Reading the interface of a minibinder against a polyketide cyclase

The target is a bacterial polyketide cyclase: MHVYRSMILNAPIDAVWSAVRAFDGVDQWNPGVAAARMETGSATAVGSIRHLDIVDGAVFRETLLELSDVEHFYTYDIIDSPLPVQNYVSTHRFIPITHTNQTLGVWESRFDCARDLERDMETIVGDQIYIGGMTGLNTHLTGENHG

The starting minibinder is: SFEEASPEEVKKIKKEIRELVEKLKKLAGDNKEAQKLISDAERMLKNGKKIPKNQLPLWELIKKMLIKEIEELQ

Predicted starting complex, target first:
Amino acid sequence: MHVYRSMILNAPIDAVWSAVRAFDGVDQWNPGVAAARMETGSATAVGSIRHLDIVDGAVFRETLLELSDVEHFYTYDIIDSPLPVQNYVSTHRFIPITHTNQTLGVWESRFDCARDLERDMETIVGDQIYIGGMTGLNTHLTGENHG
Amino acid sequence: SFEEASPEEVKKIKKEIRELVEKLKKLAGDNKEAQKLISDAERMLKNGKKIPKNQLPLWELIKKMLIKEIEELQ
Repeated sequence: MHVYRSMILNAPIDAVWSAVRAFDGVDQWNPGVAAARMETGSATAVGSIRHLDIVDGAVFRETLLELSDVEHFYTYDIIDSPLPVQNYVSTHRFIPITHTNQTLGVWESRFDCARDLERDMETIVGDQIYIGGMTGLNTHLTGENHG
Repeated sequence: SFEEASPEEVKKIKKEIRELVEKLKKLAGDNKEAQKLISDAERMLKNGKKIPKNQLPLWELIKKMLIKEIEELQ
């Protein structure tokens, strides 16, 4: 199964990448994440594992598989979560839009799941996680909704 | 959206999931898939205090998975 979502972020590439490149920094910009920490390794080292406490009570543990400061992406898997998925690999990539000095955020994954759960995975992974997360990132970068 | 689910919605889905967890515990034995589902559901029940409306689909999925596992083990 392949899930793909994209969104225009109202910030230049350097601001976006500075906000997202730390693997455990996700709780600073993603309102769905209550707390993030490095379980092993460091925030930018391949092979490091992050622990995520989700605001709804779920836990995700994820391995950093690749990070490129040149191409502005990171790739990760899931080693523990409540999602009924296997072989989950995801890339969060950022592409500068030079005309407007904005950034295209692209978040996508490939994974195996039962066929009767694919629509649930589009909703949860695509809409809840990817769109919801990038919406929060955009708010964080623009400084608009501080409470 | 990022709006929180009402306390009534949260209470209802927690009650439903708790009841399904108790049923599955009686059927699970040493089944690893059932035991993991129980563990994940209990963690969410314990830690999920304020649930954004856009995260209710994950909770509905957990409920659906519990129902399916109970049916398979009966």

All structures here are modeled rather than measured, so every effect on binding is a prediction.

Binder F2 rests against target P31, G132 and T135, and binder L58 against target I124. What do the replacements F2L and L58Y do?

Prediction: The design underperforms badly in silico. Y58 adds target P82 and L83, but L2 keeps only P31, and binder Q55 loses its hydrogen bond to the target's D56 backbone. The smaller leucine may cover too little surface, or the tyrosine may displace its neighbors.

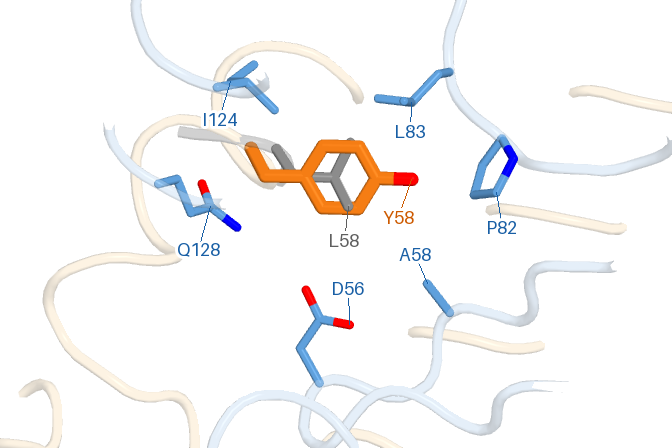
L58Y near target P82, L83 and I124, with the old side chain gray, the new one orange and target residues blue. Dashes in these pictures mark polar contacts in a single prediction; the text counts only contacts that most of the models share.

Binder M44 lies on target G57 and A58, while binder L61 meets target P84, D120 and I124. How do M44L and L61N fare?

Prediction: Binding is expected to be much weaker, and the binder finds no reliable placement. Polar asparagine probably suits the partly greasy patch poorly, though branched leucine might also fit worse than flexible methionine.

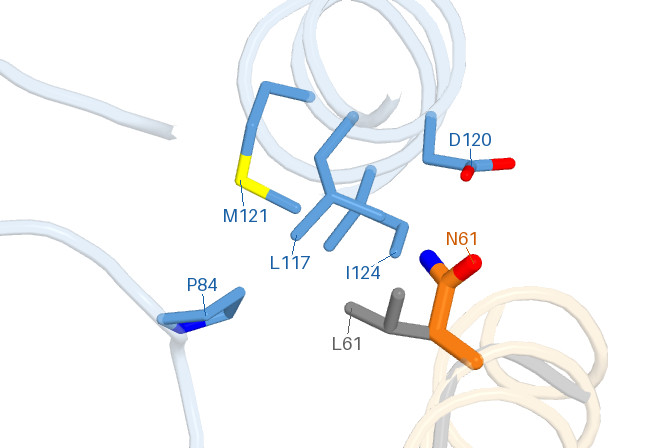
L61N laid onto the earlier design's pose, near target P84, D120 and I124.

Binder L58 touches target I124, and binder M65 touches target P84. What follows from L58I with M65D?

Prediction: The pair is predicted to destabilize the complex severely, leaving its arrangement uncertain. Putting a charge against a nonpolar proline ring is a plausible cause, but isoleucine may contribute.

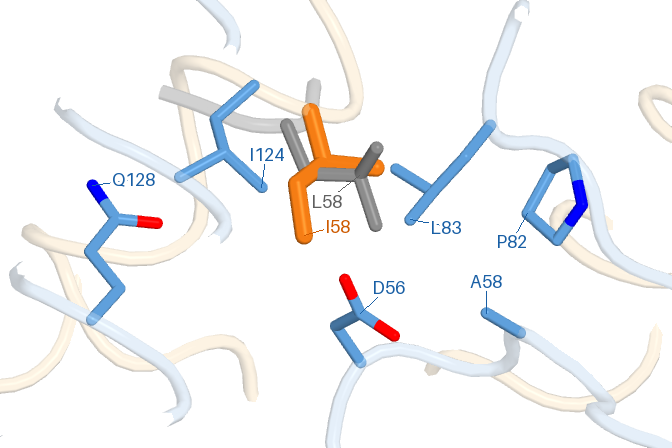
L58I near target L83 and I124.

Binder Q55 contacts target D56 and Q128 and hydrogen bonds to the D56 backbone. What if Q55V is combined with L58H, at the binder leucine beside target I124?

Prediction: Modeled binding is about the same, so the starting sequence remains the working design. V55 still touches D56 but cannot make the side-chain hydrogen bond. H58 forms its own bond to D56 and contacts target L83 and I124, so one polar link may compensate for the other.

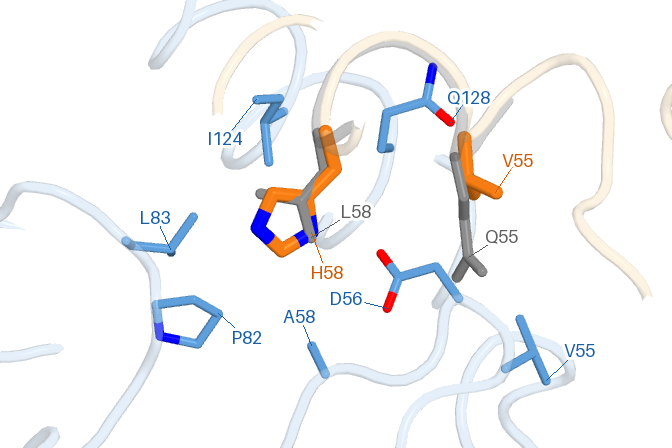
L58H and Q55V near target D56, L83, I124 and Q128.

Binder K36 makes a salt bridge with target D80 and a hydrogen bond to the target's S81 backbone. How does K36R fare alongside F2N, which replaces the binder ring on target P31, G132 and T135?

Prediction: Predicted binding is far weaker. N2 has no lasting contact, and R36 keeps the backbone bond but loses the salt bridge. Either loss could matter, and keeping a charge evidently does not guarantee keeping its partner.

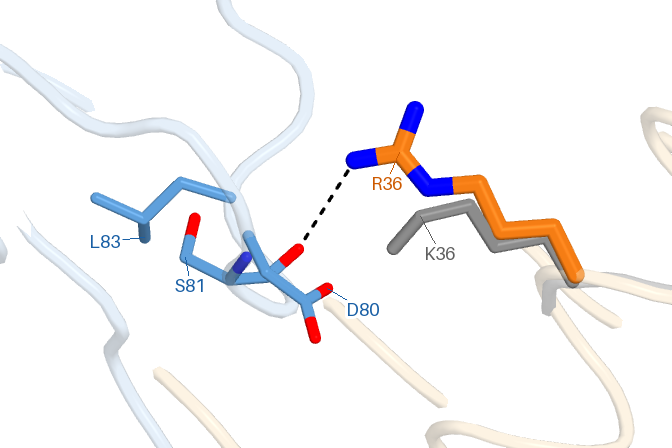
K36R near target D80 and S81.

Binder S39 makes no consistent contact with the target, and binder N47 sits against target G57. What comes of S39A and N47E?

Prediction: This design outperforms the start in silico and becomes the working design. A39 stays clear of the target and E47 only grazes G57, so contacts do not explain the gain. Both new residues favor helices more than the old ones, which may steady the binder's second helix.

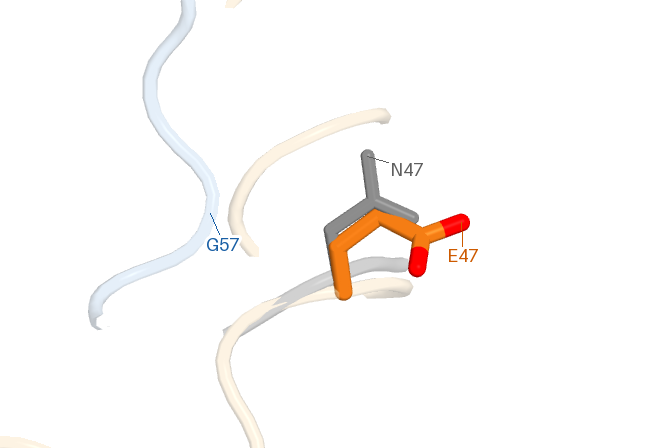
N47E beside target G57.

Binder S1 brushes target N145, and binder P57, in the third helix, rests on target T123. What is the effect of S1A and P57T?

Prediction: Binding is modeled as weaker. The A1 backbone hydrogen bonds to N145, while T57 contacts target I124 instead of T123. Binder Q55 loses its packing against target D56, and binder W59 its hydrogen bond to it. Proline's rigidity may help position these neighbors.

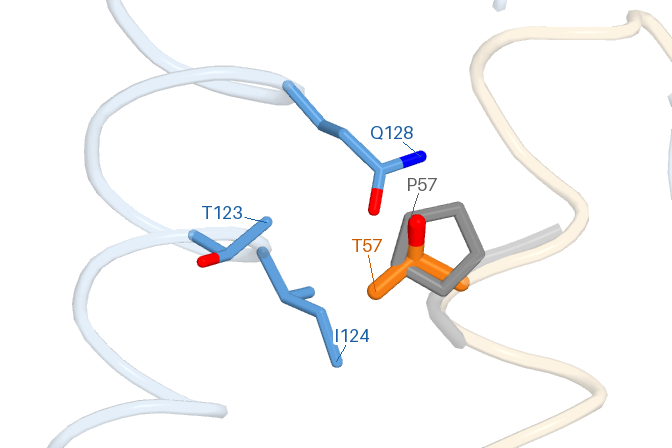
P57T near target T123 and I124.

Binder D40 touches target P82 and lies near the like charge of target D80. What happens with D40T and P57K, which replaces the binder proline on target T123?

Prediction: The design underperforms by a wide margin in silico. T40 keeps P82 and removes the like charge, but K57 shifts to target I124. Binder K36 loses its bond to the target's S81 backbone, and binder W59 now bonds to target D56 through that residue's backbone. Any electrostatic relief seems outweighed by the rearrangement.

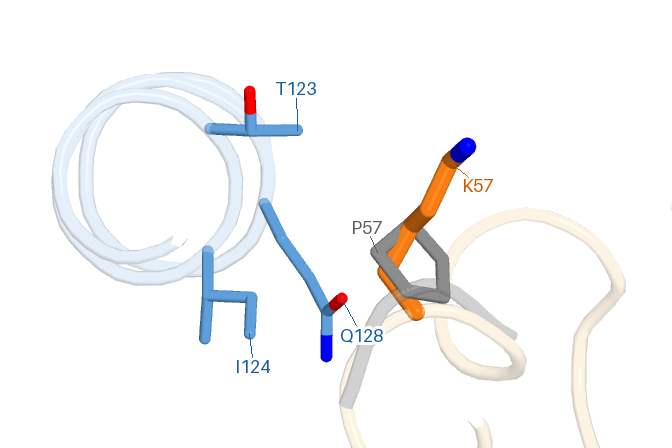
P57K near target T123, I124 and Q128.

Neither binder E4, in the opening loop, nor binder K11, in the first helix, holds a contact with the target. What do E4P and K11A do?

Prediction: They are predicted to stabilize the complex, and both enter the working design. Neither new residue engages the target, yet binder F2 gains contact with target G132, and binder Q55 and W59 gain hydrogen bonds to the backbones of target G32 and D56, respectively. Binder L61 loses target M121. The benefit is probably indirect, perhaps from a stiffer loop or steadier helix.

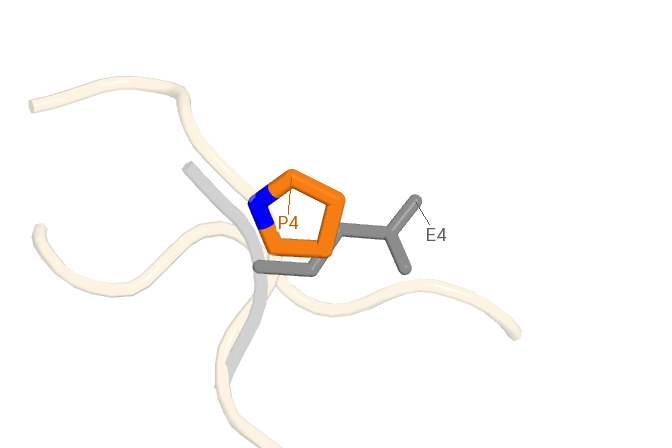
E4P, with no target residue close enough to be drawn.

Binder P52 leans on target V55, while binder Q55 touches target D56 and bonds to the target backbone at G32 and D56. How do P52F and Q55K fare?

Prediction: Predicted binding is weaker. F52 keeps V55 and K55 stays against D56, but both of glutamine's hydrogen bonds disappear, as does binder W59's bond to the D56 backbone. A positive charge near aspartate apparently does not make up for this, and the phenylalanine may also be too bulky.

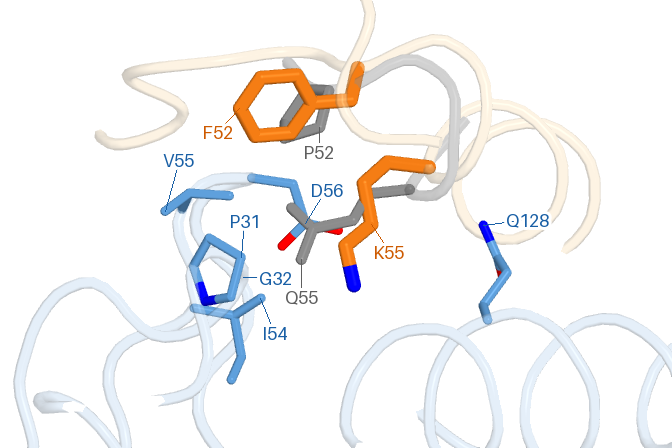
Q55K and P52F near target G32, V55 and D56.

Binder E47 now lies against target G57, and binder I62 just reaches target P82. What results from E47Y and I62F?

Prediction: The two rings are predicted to destabilize the complex greatly. F62 settles against P82, but Y47 only skims target V55 and G57. Binder M44 loses G57, and binder Q55 and W59 lose their bonds to the backbones of target G32 and D56. The added bulk may push existing contacts apart.

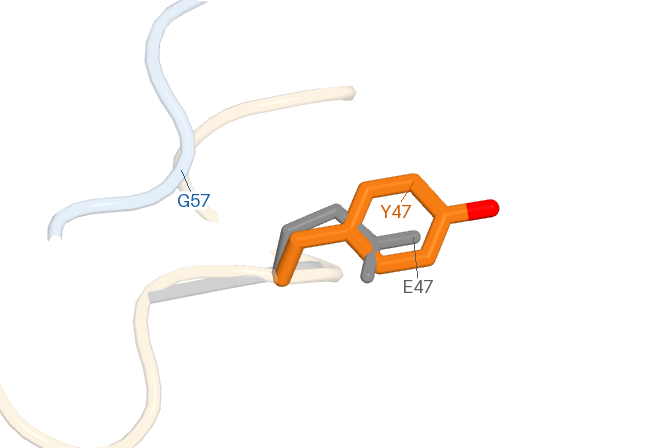
E47Y beside target G57.

In the working design, binder F2 covers target P31, G32 and G132, and binder P57 meets target T123 and Q128. What about F2T with P57N?

Prediction: The design underperforms in silico. T2 disengages, while N57 hydrogen bonds to Q128 and trades T123 for target I124. Binder Q55 loses its hold on target G32 and D56. The new bond seems a poor exchange for the ring and the proline.

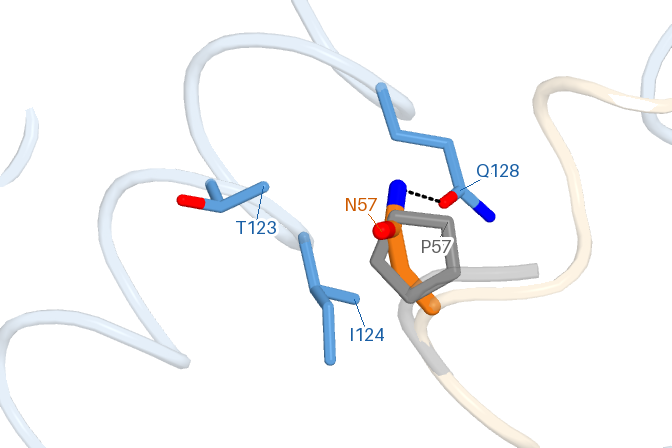
P57N near target T123, I124 and Q128.

What if F2T, removing the binder ring from target P31, G32 and G132, is paired instead with M65L, at the binder methionine on target P84?

Prediction: Modeled binding is again weaker. L65 preserves the P84 contact, but T2 reaches only P31, and binder Q55 loses both backbone bonds. Glycines leave the target's backbone exposed, and a broad ring probably covers it better than a small side chain, although M65L may share the cost.

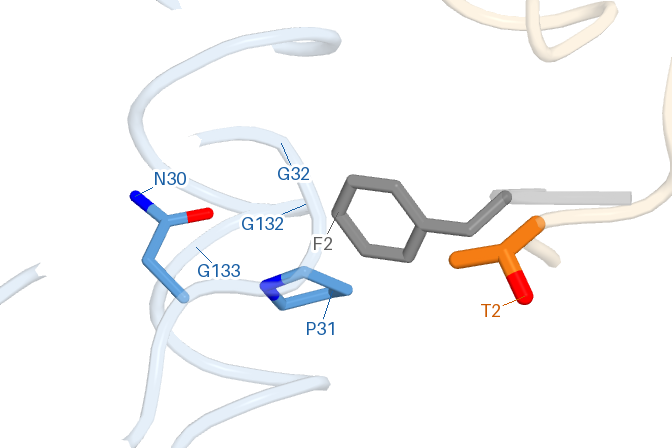
F2T near target P31, G32 and G132.

Binder K36 pairs with target D80 and the target's S81 backbone, and binder P52 touches target V55. Where do K36M and P52A lead?

Prediction: Binding is predicted to be much weaker, and the binder adopts a different pose. M36 lies against target Q86, and A52 has no stable partner. Methionine can make neither of lysine's polar links and alanine offers little surface, so two anchors may have gone together.

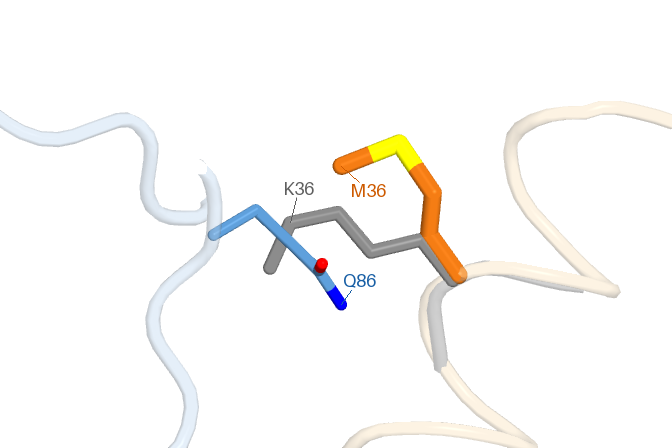
K36M near target Q86, with the old binder laid onto the new pose.

Binder R43 rests on target V59. What does R43H do together with P52L, at the binder proline beside target V55?

Prediction: The pair outperforms the working design in silico and is carried forward. H43 hydrogen bonds to the target's G57 backbone, and L52 keeps V55. Binder F2 exchanges target G32 and G132 for G136, and binder Q55 loses its G32 bond. The histidine bond or a good nonpolar fit between leucine and valine could explain the gain.

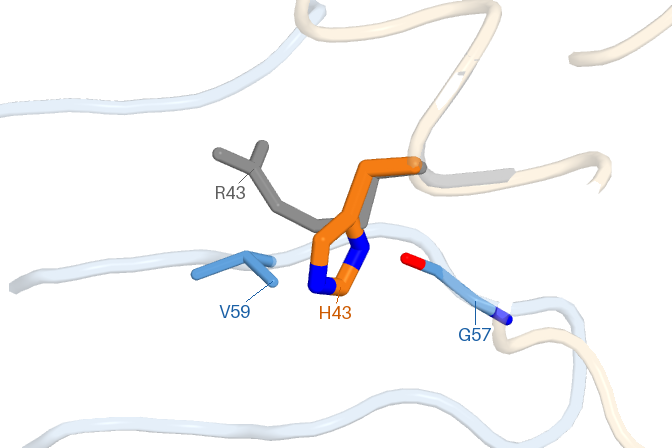
R43H near target G57 and V59.

Binder Q55 and W59 both lie against target D56, and W59 also hydrogen bonds to it. How do Q55Y and W59K fare?

Prediction: The design underperforms sharply in silico, with no dependable binding arrangement. Lysine could in principle pair with aspartate, but it lacks tryptophan's broad, rigid surface. Tyrosine may also crowd the site.

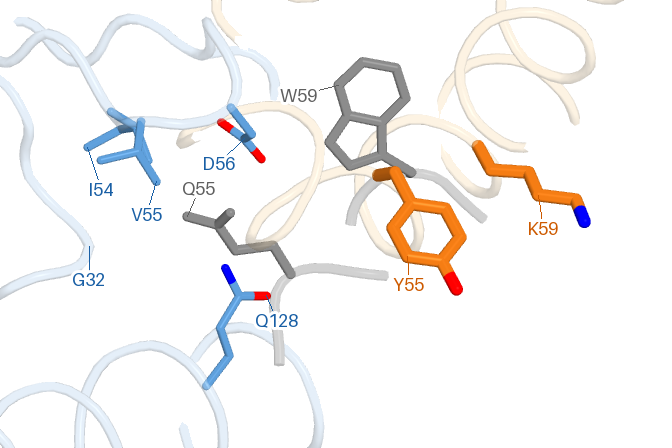
Q55Y and W59K laid onto the earlier design's pose, near target V55, D56 and Q128.

Binder L58 lightly touches target D56, A58, L83, I124 and Q128, and binder K64 forms a salt bridge with target D120. What do L58I and K64R bring?

Prediction: Expected binding is weaker, and neither is kept. I58 contacts L83 and I124, and R64 retains the salt bridge, but binder L61 loses its contact with D120. Isoleucine's branching near the backbone or arginine's larger tip may shift the helix, though the contacts leave the cause unclear.

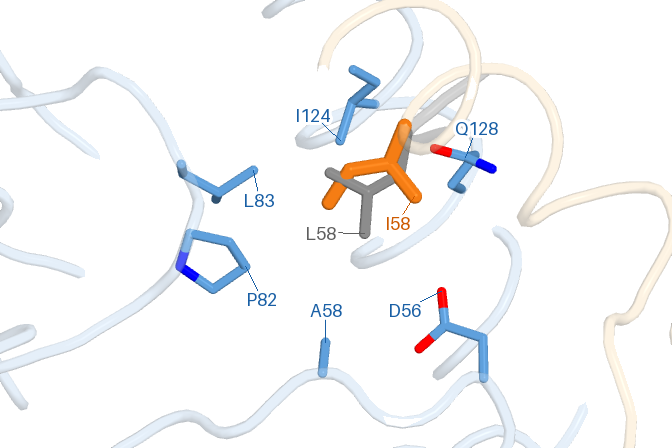
L58I near target D56, L83 and I124.

The best design overall carries E4P, K11A, S39A, R43H, N47E and P52L. It far outperforms the start in silico, and its interface is modeled with confidence: SFEPASPEEVAKIKKEIRELVEKLKKLAGDNKEAQKLIADAEHMLKEGKKILKNQLPLWELIKKMLIKEIEELQ

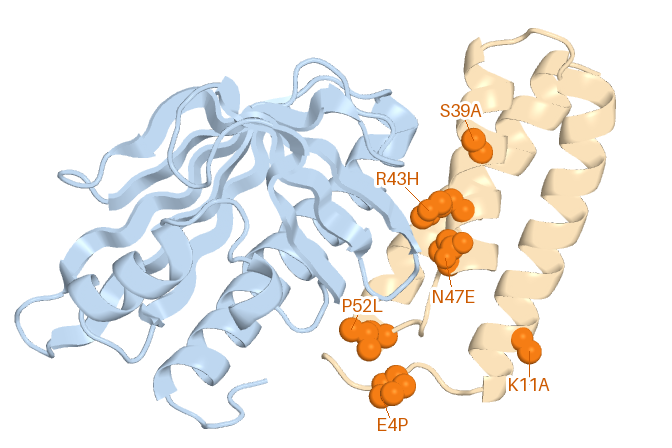
The whole final complex, with the target pale blue, the binder pale orange and side chains that differ from the start as orange spheres.

Because replacements came in pairs, single-position preferences remain inferences. Around target V55 to A58, the predictions favor binder H43 bonding to the G57 backbone, M44 covering G57 and A58, a medium-sized nonpolar L52 on V55, and W59 bonding to D56 with Q55 alongside. The backbones of binder K49 and K50 add hydrogen bonds to this stretch. Valine at binder 55 is tolerated together with histidine at 58.

Elsewhere, the predictions favor an aromatic binder F2 over target P31 and G136, a rigid binder P57 on target T123, and nonpolar binder L61 and M65 around target P84, with L61 also reaching I124. Binder K36, K64 and K68 supply positive partners for target D80, D120 and D116, respectively. Away from the contacts, residues that may steady the binder's fold also appear helpful.

The predictions argue against shrinking binder F2, replacing K36, P57 or W59, putting polar side chains at 61 or 65, or placing isoleucine at 58. They also disfavor new aromatic bulk at binder 47, 52, 55, 58 or 62, where a contact gained or kept can come at the expense of the hydrogen bonds around target D56.